The target is a DUF4065 domain-containing protein from Collinsella.

Target sequence: MNALSVANYIVNNWSDTIEITNLKLNKLVYYSYVESLRKLGRPLFDDAIEAWQYGPVEPAVYQAFSSYGRNRIQVTNGPEKLDAASKQIVHSVMEKLGNLSAFDLVTLSHKPGGAWASVYSPEKDNTITPKAILASADGIDDGKLVTIGQAVQSTIASMPNALRLLENS

Starting nanobody, numbered sequentially along the chain: EVQLLESGGGEVQPGGSLRLSCAASGFTISSRLMSWYRQAPGKQREWVSHIHPDGTTGYAESVKGRFTISRDNAKNTLYLQMSSLRAEDTAVYYCARIDKNIPRGIHVWGQGTLVTVKP

Backbone model:
């Protein structure tokens, strides 16, 4: 089971009801991985996750959907087989986070004390390891989902060009 | 100036092997995620394989078990060893460095090298 199977499962089960872009999909894949570590005590997949400017990314997932650009992803014919425990993890993540915007998820992934913040470097494509995640505050049950208003204010203050970069790049 | 230059393409019979090379200049490939893509005539460019700075690799399902990505950090060169080639592997193959700071597309591409698998 690989990261792309998780991504395809998410797309094929939710893209009809939720707008899912490449940016959002990668955050949902990341938080599914986090939840698996915390609840099942195991990685959801063996593919490596990197820290990029706009948060955690699994590069094979990013690359597989790059042709969509910023557009909504359509259903796929790619492999999506997950075991029952992994499906439950993904459903829990989608219940908690699936209706947040891509912008909200980027903000969540950048929170102080999170794994992304501990490893991000503009000079190296660092991996976000299971050890870094488990030592961090990352999780779907941390209790403080940022409201859209609070997320927008915090992101604008922290990254004044973030919305322009998401729109223009 | 950042540049990527692919080589090693050519014609091969089904079941044959080729090794593609990608010489990089202007940056250190060991600090970046490096990728191979391919584009068959009339089709969209598709991801083939990548290698992370820590050496972890990934492959598209269509090539898994047949292709091996590697690099030589001293030569700053990326490789793709292709085995058990099939007609559907015919494409122009591109080396790429992914720009992790953009929401769209890949920052740096090579010019490509043609691989043709004869029927």
């Amino acid at each position: 089971m690989n990261a792309l199977s998780v991504a395809n499962y998410i797309v094929n089960n939710w893209s009809d009801t939720i707008e899912i872009t490449n940016l959002k999909l990668n955050k949902l894949v990341y938080y599914s991985y986090v939840e698996s570590l915390r609840k099942l005590g195991r990685p959801l997949f063996d593919d490596a996750i990197e820290a990029w400017q706009y948060g955690p990314v699994e590069p094979a997932v990013y690359q597989a959907f790059s042709s969509y650009g910023r557009n909504r992803i359509q259903v796929t014919n790619g492999p999506e087989k997950l075991d029952a425990a992994s499906k439950q993890i993904v459903h829990s993540v989608m219940e908690k986070l699936g209706n947040l915007s891509a912008f909200d998820l980027v903000t969540l992934s950048h929170k102080p004390g999170g794994a992304w913040a501990s490893v991000y470097s503009p000079e190296k494509d660092n991996t976000i390891t299971p050890k870094a995640i488990l030592a961090s505050a990352d999780g779907i049950d941390d209790g403080k989902l940022v409201t859209i208003g609070q997320a927008v204010q915090s992101t604008i203050a922290s990254m004044p060009n973030a919305l322009r970069l998401l729109e223009n790049s | 100036e950042v540049q990527l230059l692919e080589s090693g393409g050519g014609e091969v019979q089904p079941g044959g092997s080729l090794r593609l090379s990608c010489a990089a200049s202007g940056f250190t490939i060991s600090s970046r995620l490096m990728s191979w893509y391919r584009q068959a005539p009339g089709k969209q460019r598709e991801w083939v394989s990548h290698i992370h700075p820590d050496g972890t690799t990934g492959y598209a399902e269509s090539v898994k078990g047949r292709f091996t990505i590697s690099r030589d950090n001293a030569k700053n060169t990326l490789y793709l060893q292709m085995s058990s080639l099939r007609a559907e592997d015919t494409a122009v193959y591109y080396c790429a460095r992914i720009d992790k700071n953009i929401p769209r597309g890949i920052h740096v591409w090579g010019q490509g090298t043609l691989v043709t698998v004869k029927p």

Every structure and binding outcome here is a computed prediction, and nothing has been measured.

Round 1 tries K100W in CDR3 of the binder. The lysine lies against target W52 and D125, forms a salt bridge with D125 and hydrogen bonds to the backbone of target S121. Predicted binding is greatly reduced, and the starting design remains the running best. The variant cannot be placed reliably on the target. Tryptophan probably fits poorly because it removes the charge paired with D125 and puts a rigid ring where a slender chain lay.

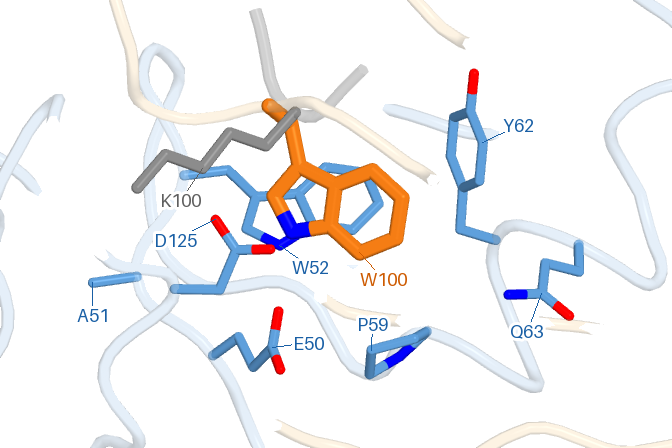
K100W laid onto the earlier design's pose near target E50, W52, Y62 and D125, with the old side chain gray, the new one orange and target residues blue. These views use one predicted model apiece and draw its polar contacts as dashes; the description keeps to bonds found in a majority of the models.

Round 2 makes the replacement I29F in CDR1, where the isoleucine has no consistent contact with the target. It is predicted to strengthen binding greatly and is carried forward. The phenylalanine makes no steady contact either. Elsewhere, binder H50 gains a hydrogen bond to target Q63 as binder W47 loses one, and binder K100 gains one to the backbone of target A51. The effect seems indirect: the larger ring may settle CDR1 against the body of the nanobody.

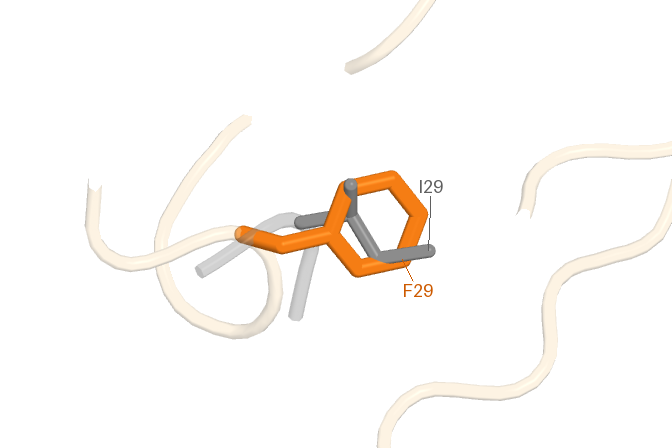
I29F, with no target residue near enough to be drawn.

In round 3, R104Q replaces a CDR3 arginine that sits close to another positive charge, target R70. The change is predicted to be strongly deleterious and is dropped. The glutamine only grazes target Y62 and R70, while binder S31 loses its contacts with target K124 and D125, and binder L33 leaves target E50. Removing a like charge might have been expected to help, so the local contacts do not explain this result.

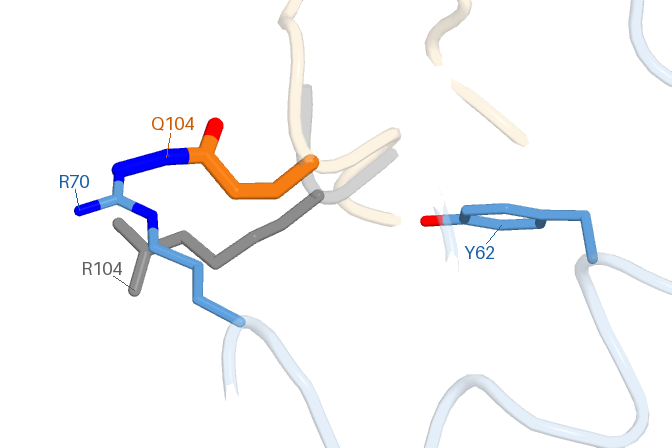
R104Q beside target Y62 and R70.

Round 4 tests L33H in CDR1. The leucine rests on target E50 and P59, and its backbone hydrogen bonds to target D125. Predicted binding falls far below that of the running best, so the leucine stays. No dependable pose emerges for the variant. A flat, polar ring is probably a poor substitute for an aliphatic side chain against the proline and the carbon stem of the glutamate.

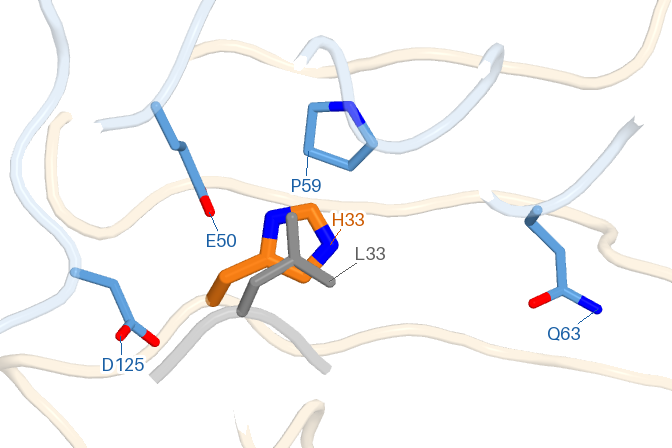
L33H with target E50, P59, Q63 and D125.

Round 5 introduces N101P in CDR3, at an asparagine that only brushes target Q53, Y54 and Y120. The replacement is predicted to weaken binding and is not kept. The proline lies against target Q53, but neighbouring binder K100 loses its hydrogen bond to the backbone of target A51 and its packing against target D125. Proline restricts the backbone, and this may pull the lysine out of position.

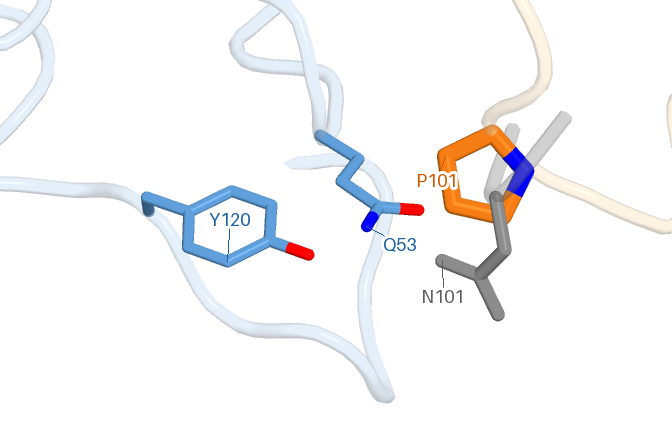
N101P next to target Q53 and Y120.

Round 6 tries S35H, at the end of CDR1, where the serine hydrogen bonds to target Q63. Predicted binding is sharply reduced, and the serine is retained. The variant has no reliable pose from which to read contacts. Histidine can also form hydrogen bonds, so size is the likelier problem: binder Y37, W47, H50 and I98 all gather around the same glutamine and may leave no room for a ring.

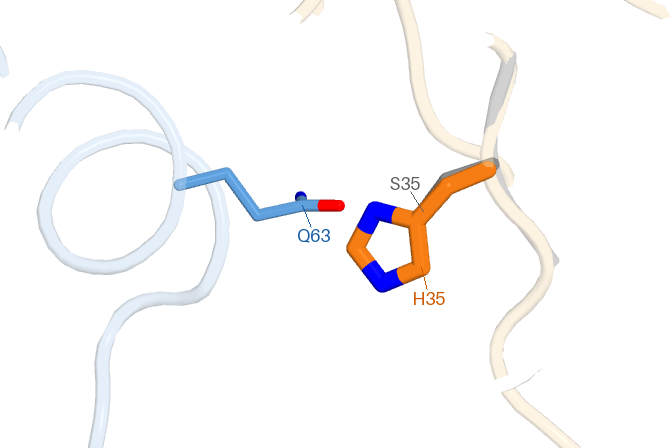
S35H laid onto the earlier design's pose, beside target Q63.

In round 7, P103I replaces a CDR3 proline that sits against target Y54. It is predicted to be neutral, and the running best keeps its proline. The isoleucine still touches Y54 and also reaches target R70, L163 and L166. Binder D99 and H107 gain contacts with target Y62, and binder I102 with target Y54. However, binder I98 comes off target W52, and binder K100 loses its hydrogen bond to target A51. The gains and losses may simply cancel.

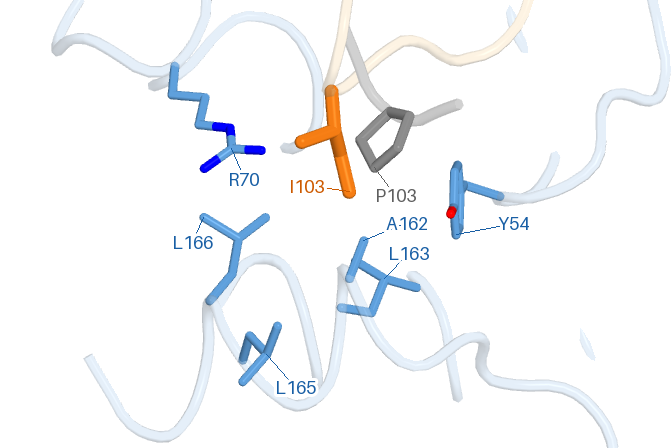
P103I among target Y54, R70, L163 and L166.

Round 8 applies K100W to the design that now carries I29F. Here the lysine lies against target W52, pairs with target D125 and hydrogen bonds to the backbones of target A51 and K124. The replacement is predicted to weaken binding greatly and is discarded. The binder shifts on the target, and the tryptophan keeps only the contact with W52. Packing between the two rings apparently cannot make up for the salt bridge and hydrogen bonds.

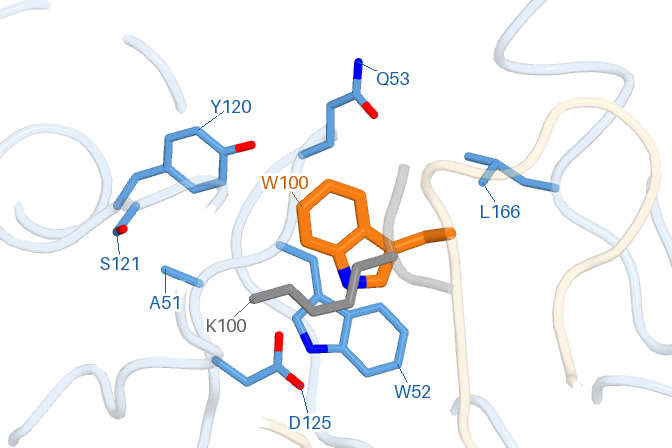
K100W with target A51, W52, Q53, Y120, S121 and D125.

Round 9 tests H52Y in CDR2. The histidine touches target A48, E50 and P59 and forms a hydrogen bond with E50. The predicted effect is strongly deleterious, leaving the running best as it is. No trustworthy placement is found for the variant. Tyrosine is longer, so it plausibly crowds this site and carries its polar group beyond the point where histidine meets the glutamate.

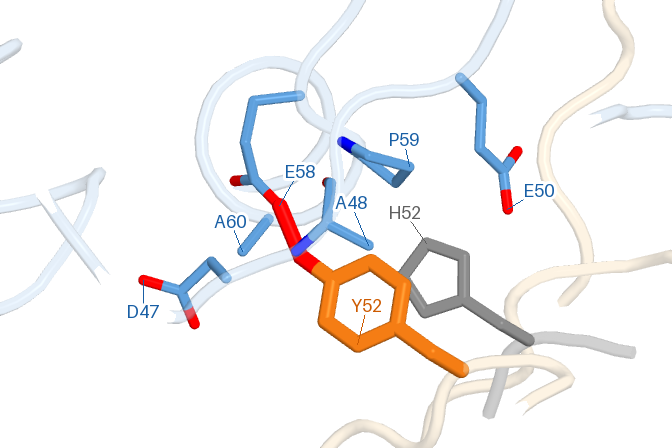
H52Y near target D47, A48, E50, E58, P59 and A60.

Round 10 makes the replacement T56R, at a CDR2 threonine that leans on target A48. Predicted binding is improved, and I29F/T56R becomes the running best. The arginine forms a salt bridge with target E50 and a hydrogen bond to the backbone of target D125, which suggests that a long, positive side chain suits this acidic patch. The pose also shifts. Binder L33 now meets target W52, and framework residues Y37 and W47 gain hydrogen bonds to target Q63. Binder S31 gives up its contacts with target K124 and D125, and binder R32 its salt bridge with D125.

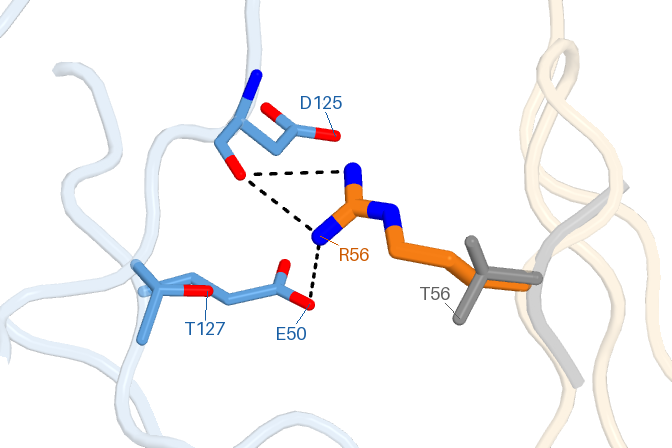
T56R with target E50, D125 and T127, the old binder laid onto the new pose.

In round 11, D99S changes a CDR3 aspartate whose backbone hydrogen bonds to target Y62. This is predicted to be deleterious, so the aspartate stays. Serine preserves the backbone bond, yet binder I102 loses contact with target V57, and binder H107 no longer packs against target S66. The aspartate side chain may help to shape the loop so that other residues can reach the target.

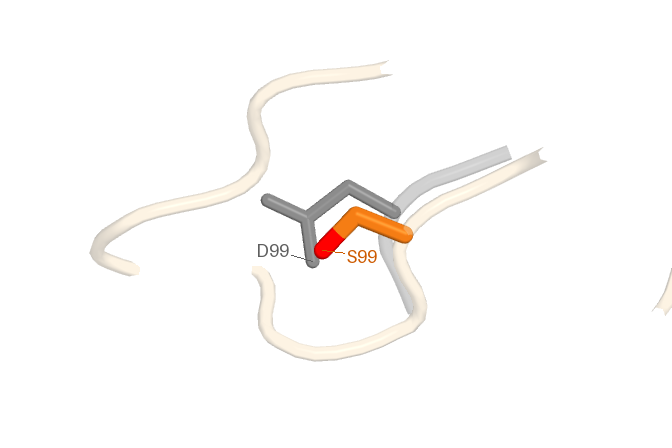
D99S, with no target residue within drawing distance.

Round 12 tries K100I. In the current pose, this CDR3 lysine lies along target W52 and D125 and forms a salt bridge with the latter. Predicted binding is much reduced, and the lysine is kept. The variant yields no convincing pose. Isoleucine offers a nonpolar surface but, like tryptophan, has no charge. Together the two replacements suggest that the position needs a flexible chain with a positive tip.

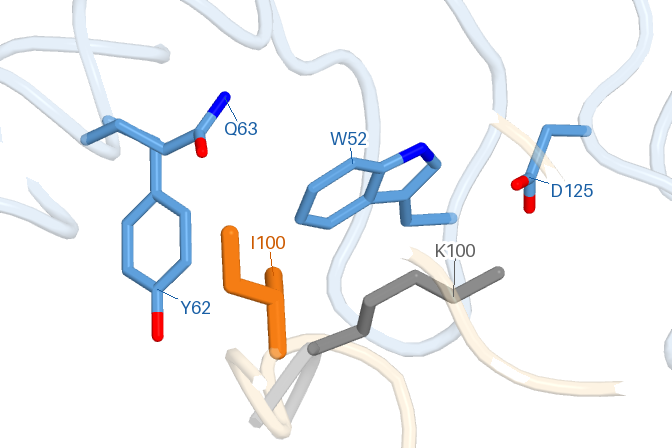
K100I laid onto the earlier design's pose, with target W52, Y62, Q63 and D125.

Round 13 reverses a charge in CDR2 with R56D. The arginine pairs with target E50 and bonds to the backbone of target D125. The replacement is predicted to weaken binding and is not adopted. The aspartate makes only glancing contact with target A48, and the pose moves, taking binder H52 away from target D125 and binder I102 away from target V57. A short, negative side chain cannot supply the salt bridge and is probably repelled by the acidic patch.

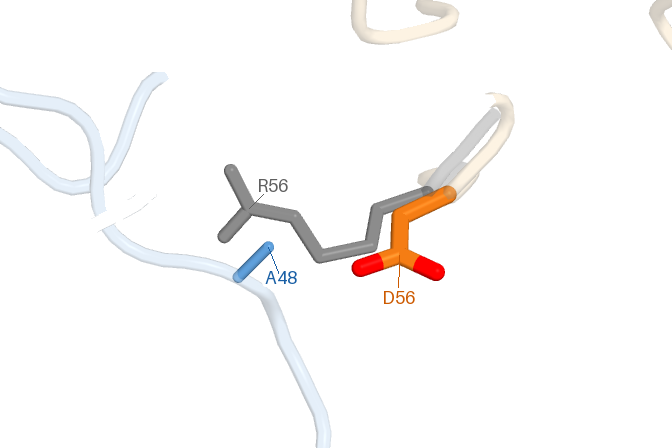
R56D near target A48, the old binder laid onto the new pose.

Round 14 tests I102D in CDR3, where the isoleucine nestles among target L23, W52, V57 and Y62. It is predicted to be strongly deleterious, and the running best stands. The aspartate makes only a backbone hydrogen bond to Y62. New contacts from binder Y37, N101 and R104 to target S66, Q53 and R70, respectively, do not compensate. The likely cause is lost hydrophobic packing, in a place where a charge would be costly to bury.

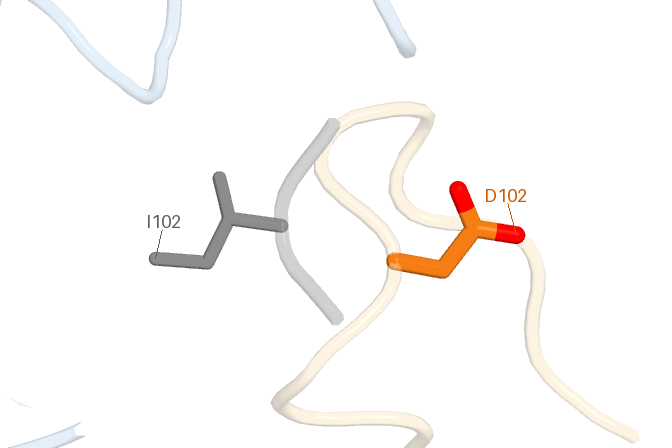
I102D, the old binder laid onto the new pose, with no target residue close enough to show.

Round 15 tries I102R, replacing the same isoleucine that contacts target L23, W52, V57 and Y62. Predicted binding is greatly reduced, so isoleucine remains. The arginine likewise makes just a backbone hydrogen bond to Y62. Binder Y37 and H50 gain contacts, but binder H52 parts from target D125 and binder H107 loses its hydrogen bond to target S66. Since both charges fare badly, this patch appears to need a nonpolar side chain.

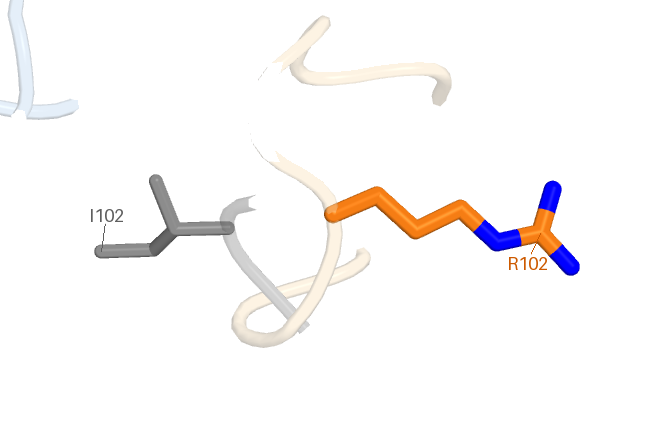
I102R, the old binder laid onto the new pose, with no target residue in range.

Round 16 applies P103I to the I29F/T56R design, in which the CDR3 proline rests against target Y54. The replacement is predicted to be beneficial and joins the running best. The isoleucine touches both Y54 and target L23, while binder I102 trades target W52 and V57 for target N26 and Y54. The same replacement was predicted to be neutral in round 7, and the two backgrounds differ only by T56R. The pose that comes with the arginine may let the adjacent isoleucines cover this nonpolar surface better.

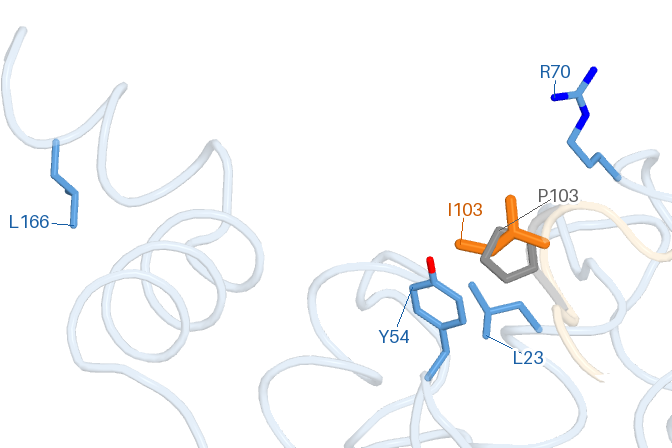
P103I with target L23, Y54, R70 and L166.

The best design overall is I29F/T56R/P103I. Its predicted binding is greatly improved over the start, and its interface is modelled with confidence.

Its sequence: EVQLLESGGGEVQPGGSLRLSCAASGFTFSSRLMSWYRQAPGKQREWVSHIHPDGRTGYAESVKGRFTISRDNAKNTLYLQMSSLRAEDTAVYYCARIDKNIIRGIHVWGQGTLVTVKP

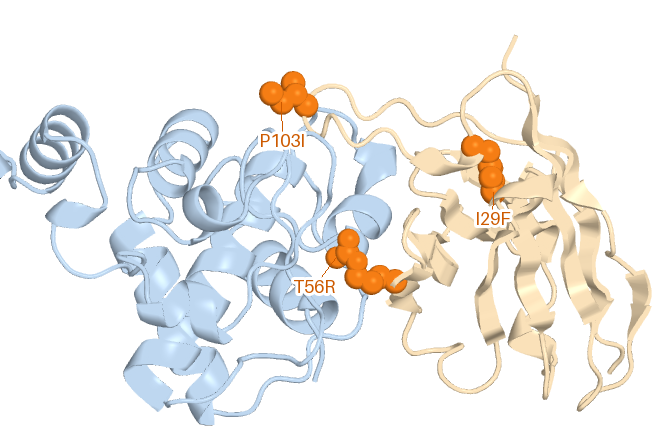
The whole final complex, with the target pale blue, the binder pale orange and the side chains that differ from the start as orange spheres.

The predictions favor a binder that meets target E50 and D125 with long, positive side chains. Binder R56 pairs with E50, and binder K100 pairs with D125 while lying along target W52. Binder H52 hydrogen bonds to both acids, and binder L33 adds aliphatic contact with W52. The surface around target L23, Y54 and Y62 is best served by nonpolar residues, here isoleucines at binder positions 102 and 103, although the benefit at 103 depends on the background. Target Q63 is held by binder S35, Y37, W47, H50 and I98, with the small serine preferred to histidine at 35. The backbone of binder D99 and the contacts of binder H107 extend the interface over target Y62 and S66.

The predictions disfavor hydrophobic replacements at binder position 100, either charge at 102, an acid at 56, histidine at 33 or 35, tyrosine at 52 and proline at 101. They also favor keeping binder F29, D99 and R104, whose side chains make little or no direct contact with the target but may hold the loops in shape.